Nanobody design review: the PqqD family protein of Rothia kristinae

A proline in a helix of this Rothia kristinae PqqD family protein marks the site, with two phenylalanines and a leucine of the starting nanobody gathered around it. Every structure and every effect on binding described here is computed, and none is measured.

Target: MSTEHASEEVPLPPFRVSPRTAWVDSRAQAQLCYVARPPEVGPQTLTGPGRALWLSWADGEPFDAGVRRLAREYGAPVQTVAADAEALARQLLDLGLLEPLGEPEMPGRD

Starting nanobody: QLQLVESGGGLVQAGGSMRLSCAASGTIAFYYMGWHRQAPGKQRELVARIFRDRIYYDDSVKGRFTISRDNTKNTVYLQMNSLKVEDTAVYYCAAFSLFSLIRSLGDFQYWGQGTQVTVSS

Backbone model:
């Protein structure tokens, strides 16, 4: 009999915003961030905490630091924000908008 | 997976008031919450939506309906005043996570089962 209820989750890898991702942060009334990876992934929208996380990751902020800062800003439990942030990161990795840092793919530099 | 359950619908006389409630199965702090309605033979339409202190109303209900939320109870409310026969519809609670990609701010991910509101003259 199993006493655990944990799902079979692959650990979230270290990641970055892919150089192939086109994105624009609109600071207009709606404060939307548009992200795309043409031609495979057309424009998608991030707003609120999802936009904040994207900007955090695009600036190179460590995952845990961004989560703690966002949790403080929104007055929410760190564990809840971490779970939501992880789910978003996995979605973005699946779409190739984020990419794992462990991939040897940067050719021809130096 | 967020689950939403509406309650508070029923029969009401024109000019009357009614409050709908939407209980969520988890925290709603990071969701845009909304109310939609669908009258017989018509398309579902946005009535109101709320995130923190940002609120939007359809022109047809401005000044008569008020959306509010109680994050400690994970509940969203729609106070409906000065009800008209044309407000008769099934009212749906809806939500989308702000930790997800969206195509537009009206593109909700989670929906309740709906609650019938019938306004009689």
């Amino acid at each position: 009999m199993s006493t655990e209820h944990a799902s079979e989750e692959v650990p979230l890898p270290p990641f970055r915003v892919s150089p192939r991702t086109a994105w624009v942060d609109s600071r207009a009334q709606a404060q939307l961030c548009y992200v795309a990876r043409p031609p495979e992934v057309g424009p998608q929208t991030l707003t609120g905490p999802g936009r904040a996380l994207w900007l955090s990751w695009a600036d190179g902020e460590p995952f845990d630091a961004g989560v703690r800062r966002l949790a403080r800003e929104y007055g929410a439990p760190v564990q809840t924000v971490a779970a939501d942030a992880e789910a978003l990161a996995r979605q973005l990795l699946d779409l190739g908008l984020l990419e794992p840092l462990g991939e040897p793919e940067m050719p021809g530099r130096d | 997976q967020l689950q939403l359950v509406e309650s508070g619908g029923g029969l009401v006389q024109a000019g009357g008031s009614m409050r709908l409630s939407c209980a969520a199965s988890g925290t709603i702090a990071f969701y845009y919450m909304g109310w939609h309605r669908q009258a017989p033979g018509k398309q579902r339409e946005l009535v109101a939506r709320i995130f923190r202190d940002r609120i939007y109303y359809d022109d047809s209900v401005k000044g008569r309906f008020t959306i509010s939320r109680d994050n400690t109870k994970n509940t969203v409310y729609l106070q409906m005043n000065s009800l008209k026969v044309e407000d008769t519809a099934v009212y749906y609670c809806a939500a989308f996570s702000l930790f997800s990609l969206i195509r537009s701010l009206g593109d909700f991910q989670y929906w309740g089962q709906g609650t019938q509101v019938t306004v009689s003259s």

Numbering runs sequentially along each chain and follows no antibody scheme. The binder's Phe30 in CDR1 and Leu98 and Phe99 in CDR3 surround that proline, target Pro49. CDR3 continues along the target strand from Gln44 to Leu46, while CDR2 reaches target Tyr74 and Gln29. Each variant makes its swaps in the working design, the best binder so far, and is compared with it.

Variant 1. Leu98 to Asn replaces a CDR3 leucine that rests on target Pro49 and shares a backbone hydrogen bond with Gly50. This variant is predicted to bind far less strongly than the working design and is dropped. It has no reliable pose, but a polar amide is probably a poor partner for the nonpolar proline ring.

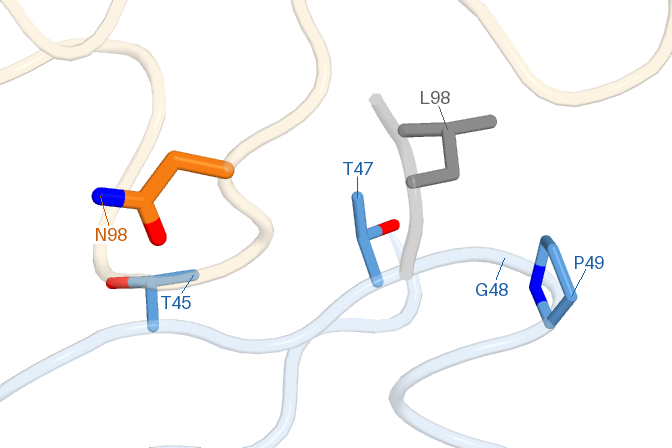
Leu98 to Asn laid onto the earlier design's pose, with the old side chain in gray, the new one in orange and target Thr45, Thr47, Gly48 and Pro49 in blue. These views use one predicted model apiece and draw its polar contacts as dashes; the discussion ignores those that don't recur across predictions.

Variant 2. Leu98 to Met alters the same Pro49 contact, and Ser100 to Phe enlarges a CDR3 residue that only grazes target Thr45, Leu46, Leu88 and Gln91. The modelled complex is far less tight, so neither swap stays. Its geometry is uncertain. The phenyl ring may lack room, or flexible methionine may fit the proline less well.

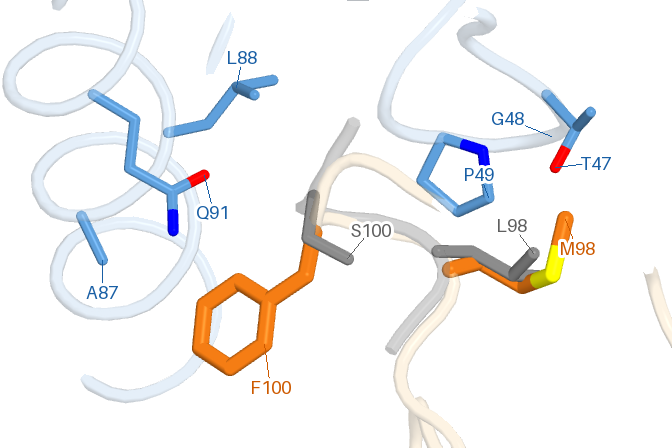
Leu98 to Met and Ser100 to Phe, with target Pro49, Leu88 and Gln91.

Variant 3. Arg54 to Asp reverses the charge of a CDR2 residue hydrogen-bonded to the backbone of target Gln29. Ile102 to Val shortens a CDR3 residue that lies against target Thr45 and pairs with its backbone. Predicted association deteriorates, and the working design stands. No dependable pose separates the swaps, though aspartate's side chain cannot donate a hydrogen bond as arginine's does.

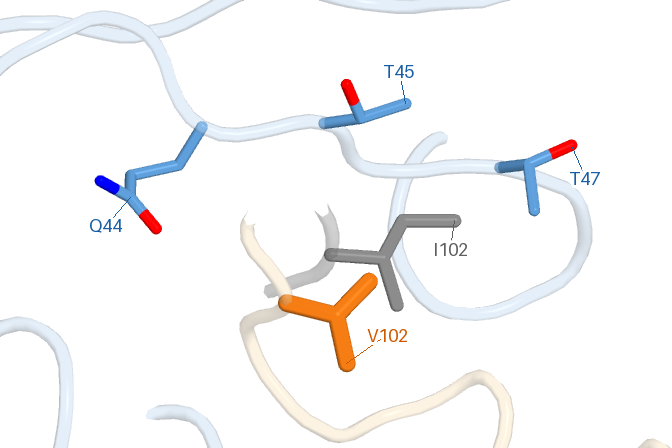
Ile102 to Val, with target Gln44, Thr45 and Thr47.

Variant 4. Ile102 to Pro changes only the residue paired with target Thr45. The variant is expected to bind much less strongly and is set aside. Its contacts are unresolved, but proline has no backbone NH and restricts the chain's shape, either of which could disrupt pairing with a strand.

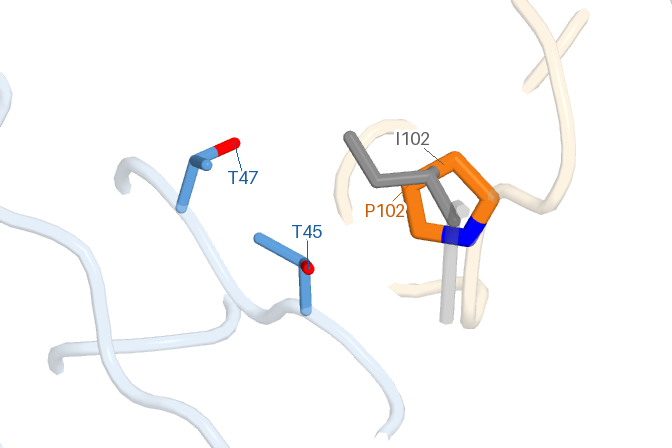
Ile102 to Pro, with target Thr45 and Thr47.

Variant 5. Phe30 to Ile removes the CDR1 ring nestled among target Pro49, Tyr74, Ala76 and Val81. The computed complex is less tight, so Phe30 stays. Although the new pose is uncertain, hydrophobicity alone appears insufficient: a shorter, branched side chain may not span this patch as a flat ring does.

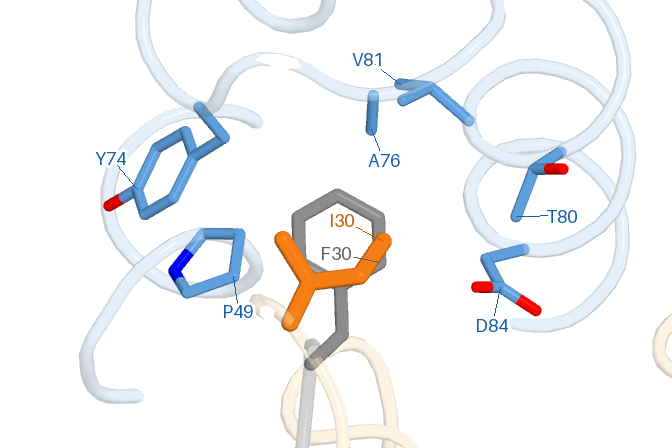
Phe30 to Ile, with target Pro49, Tyr74, Ala76 and Val81.

Variant 6. Phe99 to Tyr adds a hydroxyl to the CDR3 ring that contacts target Pro49, Leu53, Leu70 and Asp84, while Ser100 to Asn enlarges its lightly engaged neighbour. Modelled association deteriorates sharply, and both swaps are dropped. The binder cannot be placed reliably. Burying a hydroxyl near leucines could be costly, as could crowding at position 100.

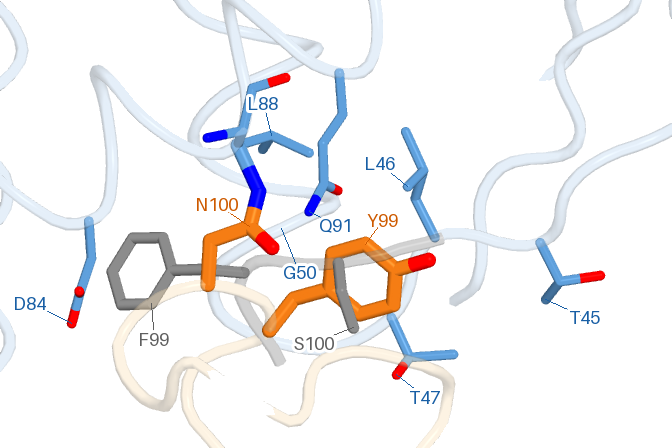
Phe99 to Tyr and Ser100 to Asn, with target Leu46, Gly50, Asp84 and Leu88.

Variant 7. Phe51 to Trp enlarges a CDR2 residue that brushes target Tyr74, and Leu98 to Tyr puts a ring at the Pro49 contact. The variant is predicted to bind far less strongly, leaving the working design unchanged. Excess bulk is a plausible cause, but there is no trustworthy pose, and either swap could be responsible.

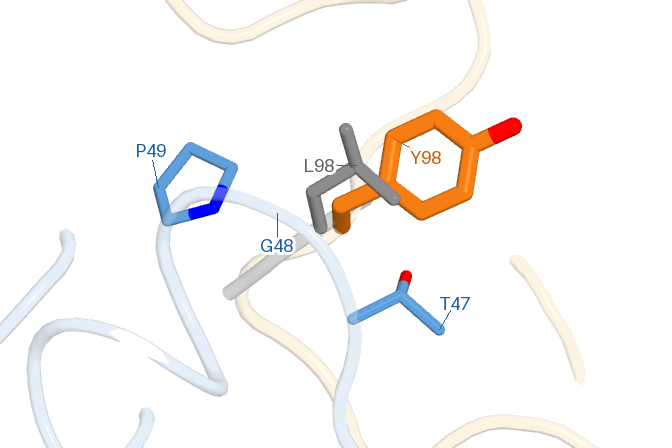
Leu98 to Tyr, with target Thr47, Gly48 and Pro49.

Variant 8. Phe30 to Trp and Phe99 to Tyr alter both rings flanking target Pro49. The complex is computed to be much less tight and is not pursued. Its arrangement is unclear. Tyr99 is shared with variant 6, which casts suspicion on the hydroxyl, although neither variant tests it alone.

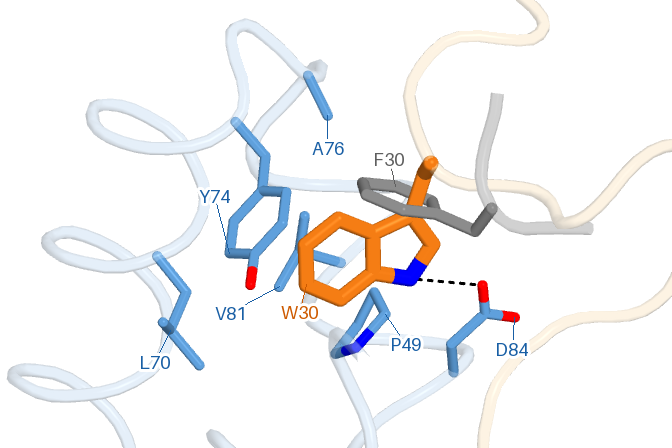
Phe30 to Trp, with target Pro49, Leu70, Tyr74 and Val81.

Variant 9. Arg52 to Val shortens a CDR2 side chain lying on target Tyr74. Leu101 to Arg puts a charge where CDR3 meets target Gln44, Leu46, Gln91 and Leu92. Predicted association falls steeply, and neither swap is kept. No clear pose emerges. A charge among leucines and the loss of the tyrosine contact are both possible causes.

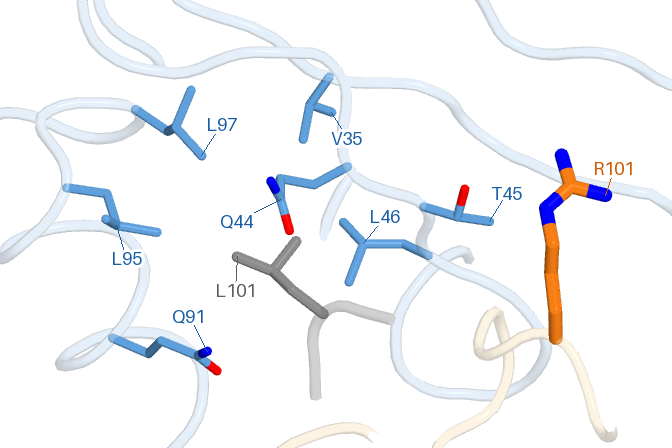
Leu101 to Arg laid onto the earlier design's pose, with target Gln44, Leu46, Gln91 and Leu95.

Variant 10. Ser100 to Leu changes just the serine that skims target Thr45, Leu46, Leu88 and Gln91. This variant is expected to bind far less strongly, so serine remains. The new contacts are unknown, but all three larger replacements are consistent with a tight space between the target's strand and helix. Light contact need not mean spare room.

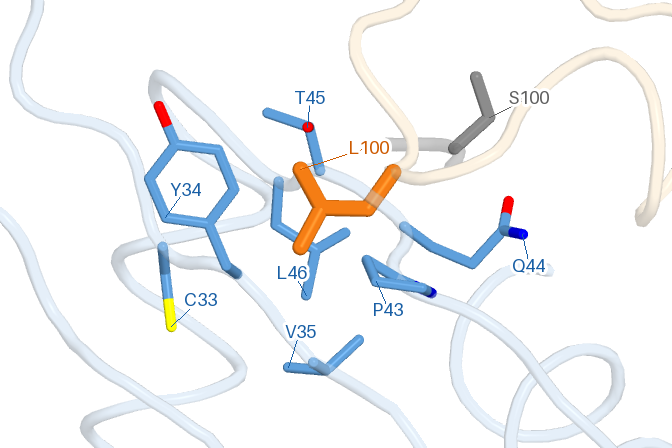
Ser100 to Leu laid onto the earlier design's pose, with target Val35, Gln44, Thr45 and Leu46.

Variant 11. Arg103 to Thr replaces a CDR3 residue in glancing contact with target Thr45. The modelled complex is less tight, and Arg103 stays. The pose is uncertain, and so slight an original contact does not explain the loss.

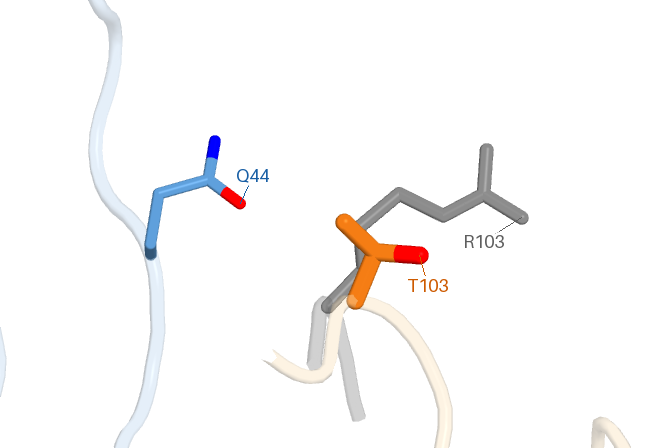
Arg103 to Thr, with target Gln44.

Variant 12. Ala29 to Leu extends a CDR1 residue with no consistent target contact, and Ile102 to Arg replaces the side chain resting on target Thr45. Predicted association improves, and both swaps enter the working design. Leu29 just reaches target Ala76. Arg102 keeps the backbone pairing with Thr45 and trades the packing for a further hydrogen bond from its own backbone to that residue. Either change could account for the gain.

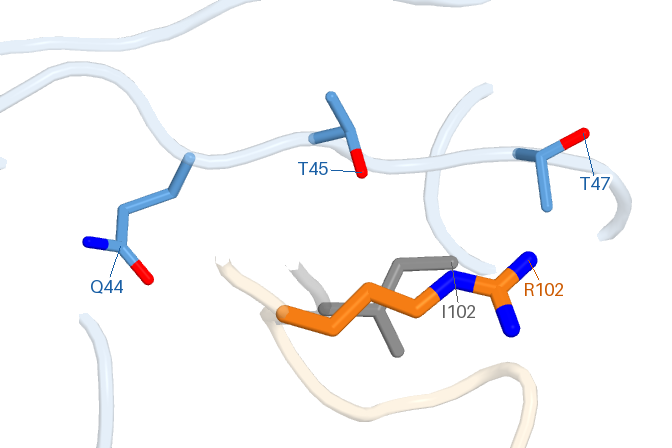
Ile102 to Arg, with target Gln44, Thr45 and Thr47.

Variant 13. Tyr32 to Met replaces a CDR1 ring that lightly touches Thr47, in a target loop. The variant is predicted to bind far more strongly and becomes the working design. Met32 itself still only grazes Thr47, but binder Leu105 now settles against that threonine. The benefit may therefore be indirect, with a slimmer, flexible side chain letting CDR3 sit closer.

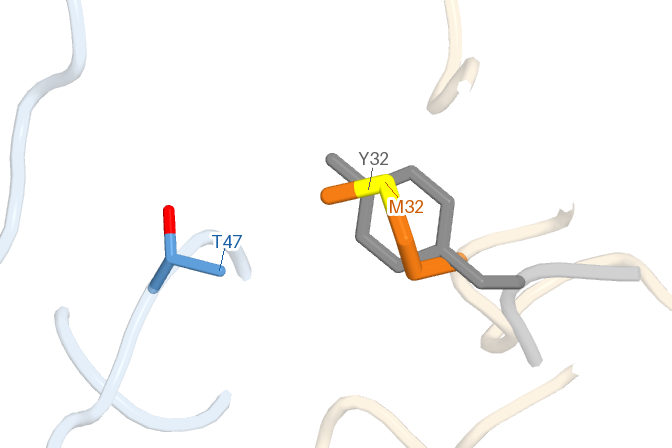
Tyr32 to Met, with target Thr47.

Variant 14. Arg103 to Leu removes the charge from a residue that now skirts target Pro43, Gln44 and Thr45. The computed complex is about as tight as the working design's, and the swap is not carried forward. Leucine makes the same faint contacts, while binder Leu29 gains packing on target Tyr74. Charge seems dispensable here, so threonine's earlier cost may reflect its shape, though that was in a different background.

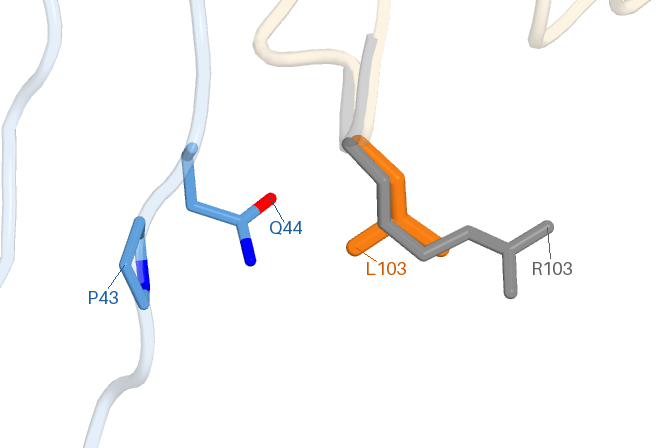
Arg103 to Leu, with target Pro43 and Gln44.

Variant 15. Phe99 to Asn puts a small amide in place of the ring seated against target Pro49, Leu53, Leu70 and Asp84. Modelled association deteriorates greatly, so Phe99 is retained. No reliable pose is available, but asparagine probably leaves this largely nonpolar space between helices unfilled.

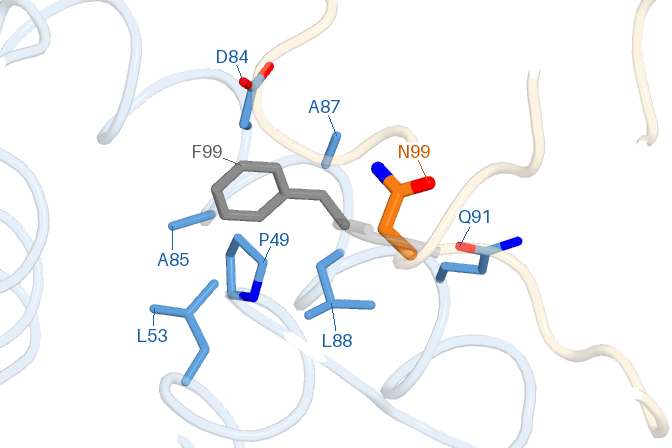
Phe99 to Asn, with target Pro49, Leu53, Asp84 and Leu88.

Variant 16. Arg54 to Asn shortens a CDR2 residue that by now lies against target Gln31 and hydrogen-bonds to it. Leu101 to Val trims the side chain among target Gln44, Leu46, Gln91 and Leu92. The variant is predicted to bind more strongly, and both swaps are kept. Asn54 hydrogen-bonds to the backbone of target Ala30. Val101 retains leucine's partners and adds a hydrogen bond from its backbone to Gln91, while binder Phe99 gains contact with target Val81. CDR3 may seat more closely, but the two swaps' contributions cannot be separated.

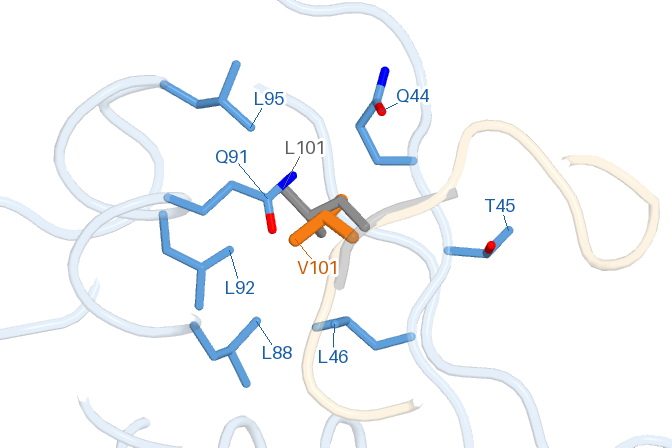
Leu101 to Val, with target Gln44, Leu46, Gln91 and Leu92.

The best design overall is variant 16, which carries Ala29 to Leu, Tyr32 to Met, Arg54 to Asn, Leu101 to Val and Ile102 to Arg. Its predicted binding ranks far above that of the start, and its interface is modelled with confidence.

Final nanobody: QLQLVESGGGLVQAGGSMRLSCAASGTILFYMMGWHRQAPGKQRELVARIFRDNIYYDDSVKGRFTISRDNTKNTVYLQMNSLKVEDTAVYYCAAFSLFSVRRSLGDFQYWGQGTQVTVSS

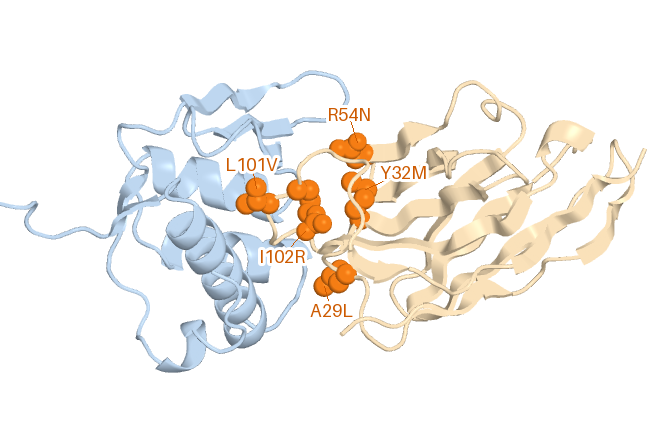
The whole final complex, with the target in pale blue, the binder in pale orange and side chains that differ from the start as orange spheres.

The predictions favor a closely fitted nonpolar cluster around target Pro49: phenylalanine at binder positions 30 and 99, and leucine at 98 with its backbone bonded to target Gly50. Single swaps support each of these choices. Along the target strand, they favor a small serine at binder position 100, an aliphatic residue at 101, and a backbone at 102 that can pair with target Thr45. Methionine is strongly preferred to tyrosine at binder position 32, perhaps because it helps Leu105 reach target Thr47.

At the rim, binder Leu29, Phe51 and Arg52 gather on target Tyr74, Arg52 forms a salt bridge with target Glu73, and binder Asn54 bonds to a target loop. None of these positions is tested alone, so their individual value is less certain. Binder position 103 accepts arginine or leucine.

The predictions argue most directly against asparagine at binder positions 98 and 99, bulk at 100 and proline at 102, and less strongly against isoleucine at 30 and threonine at 103. Larger rings around target Pro49 and a charge at binder position 101 also look unfavorable, though that evidence comes only from paired swaps.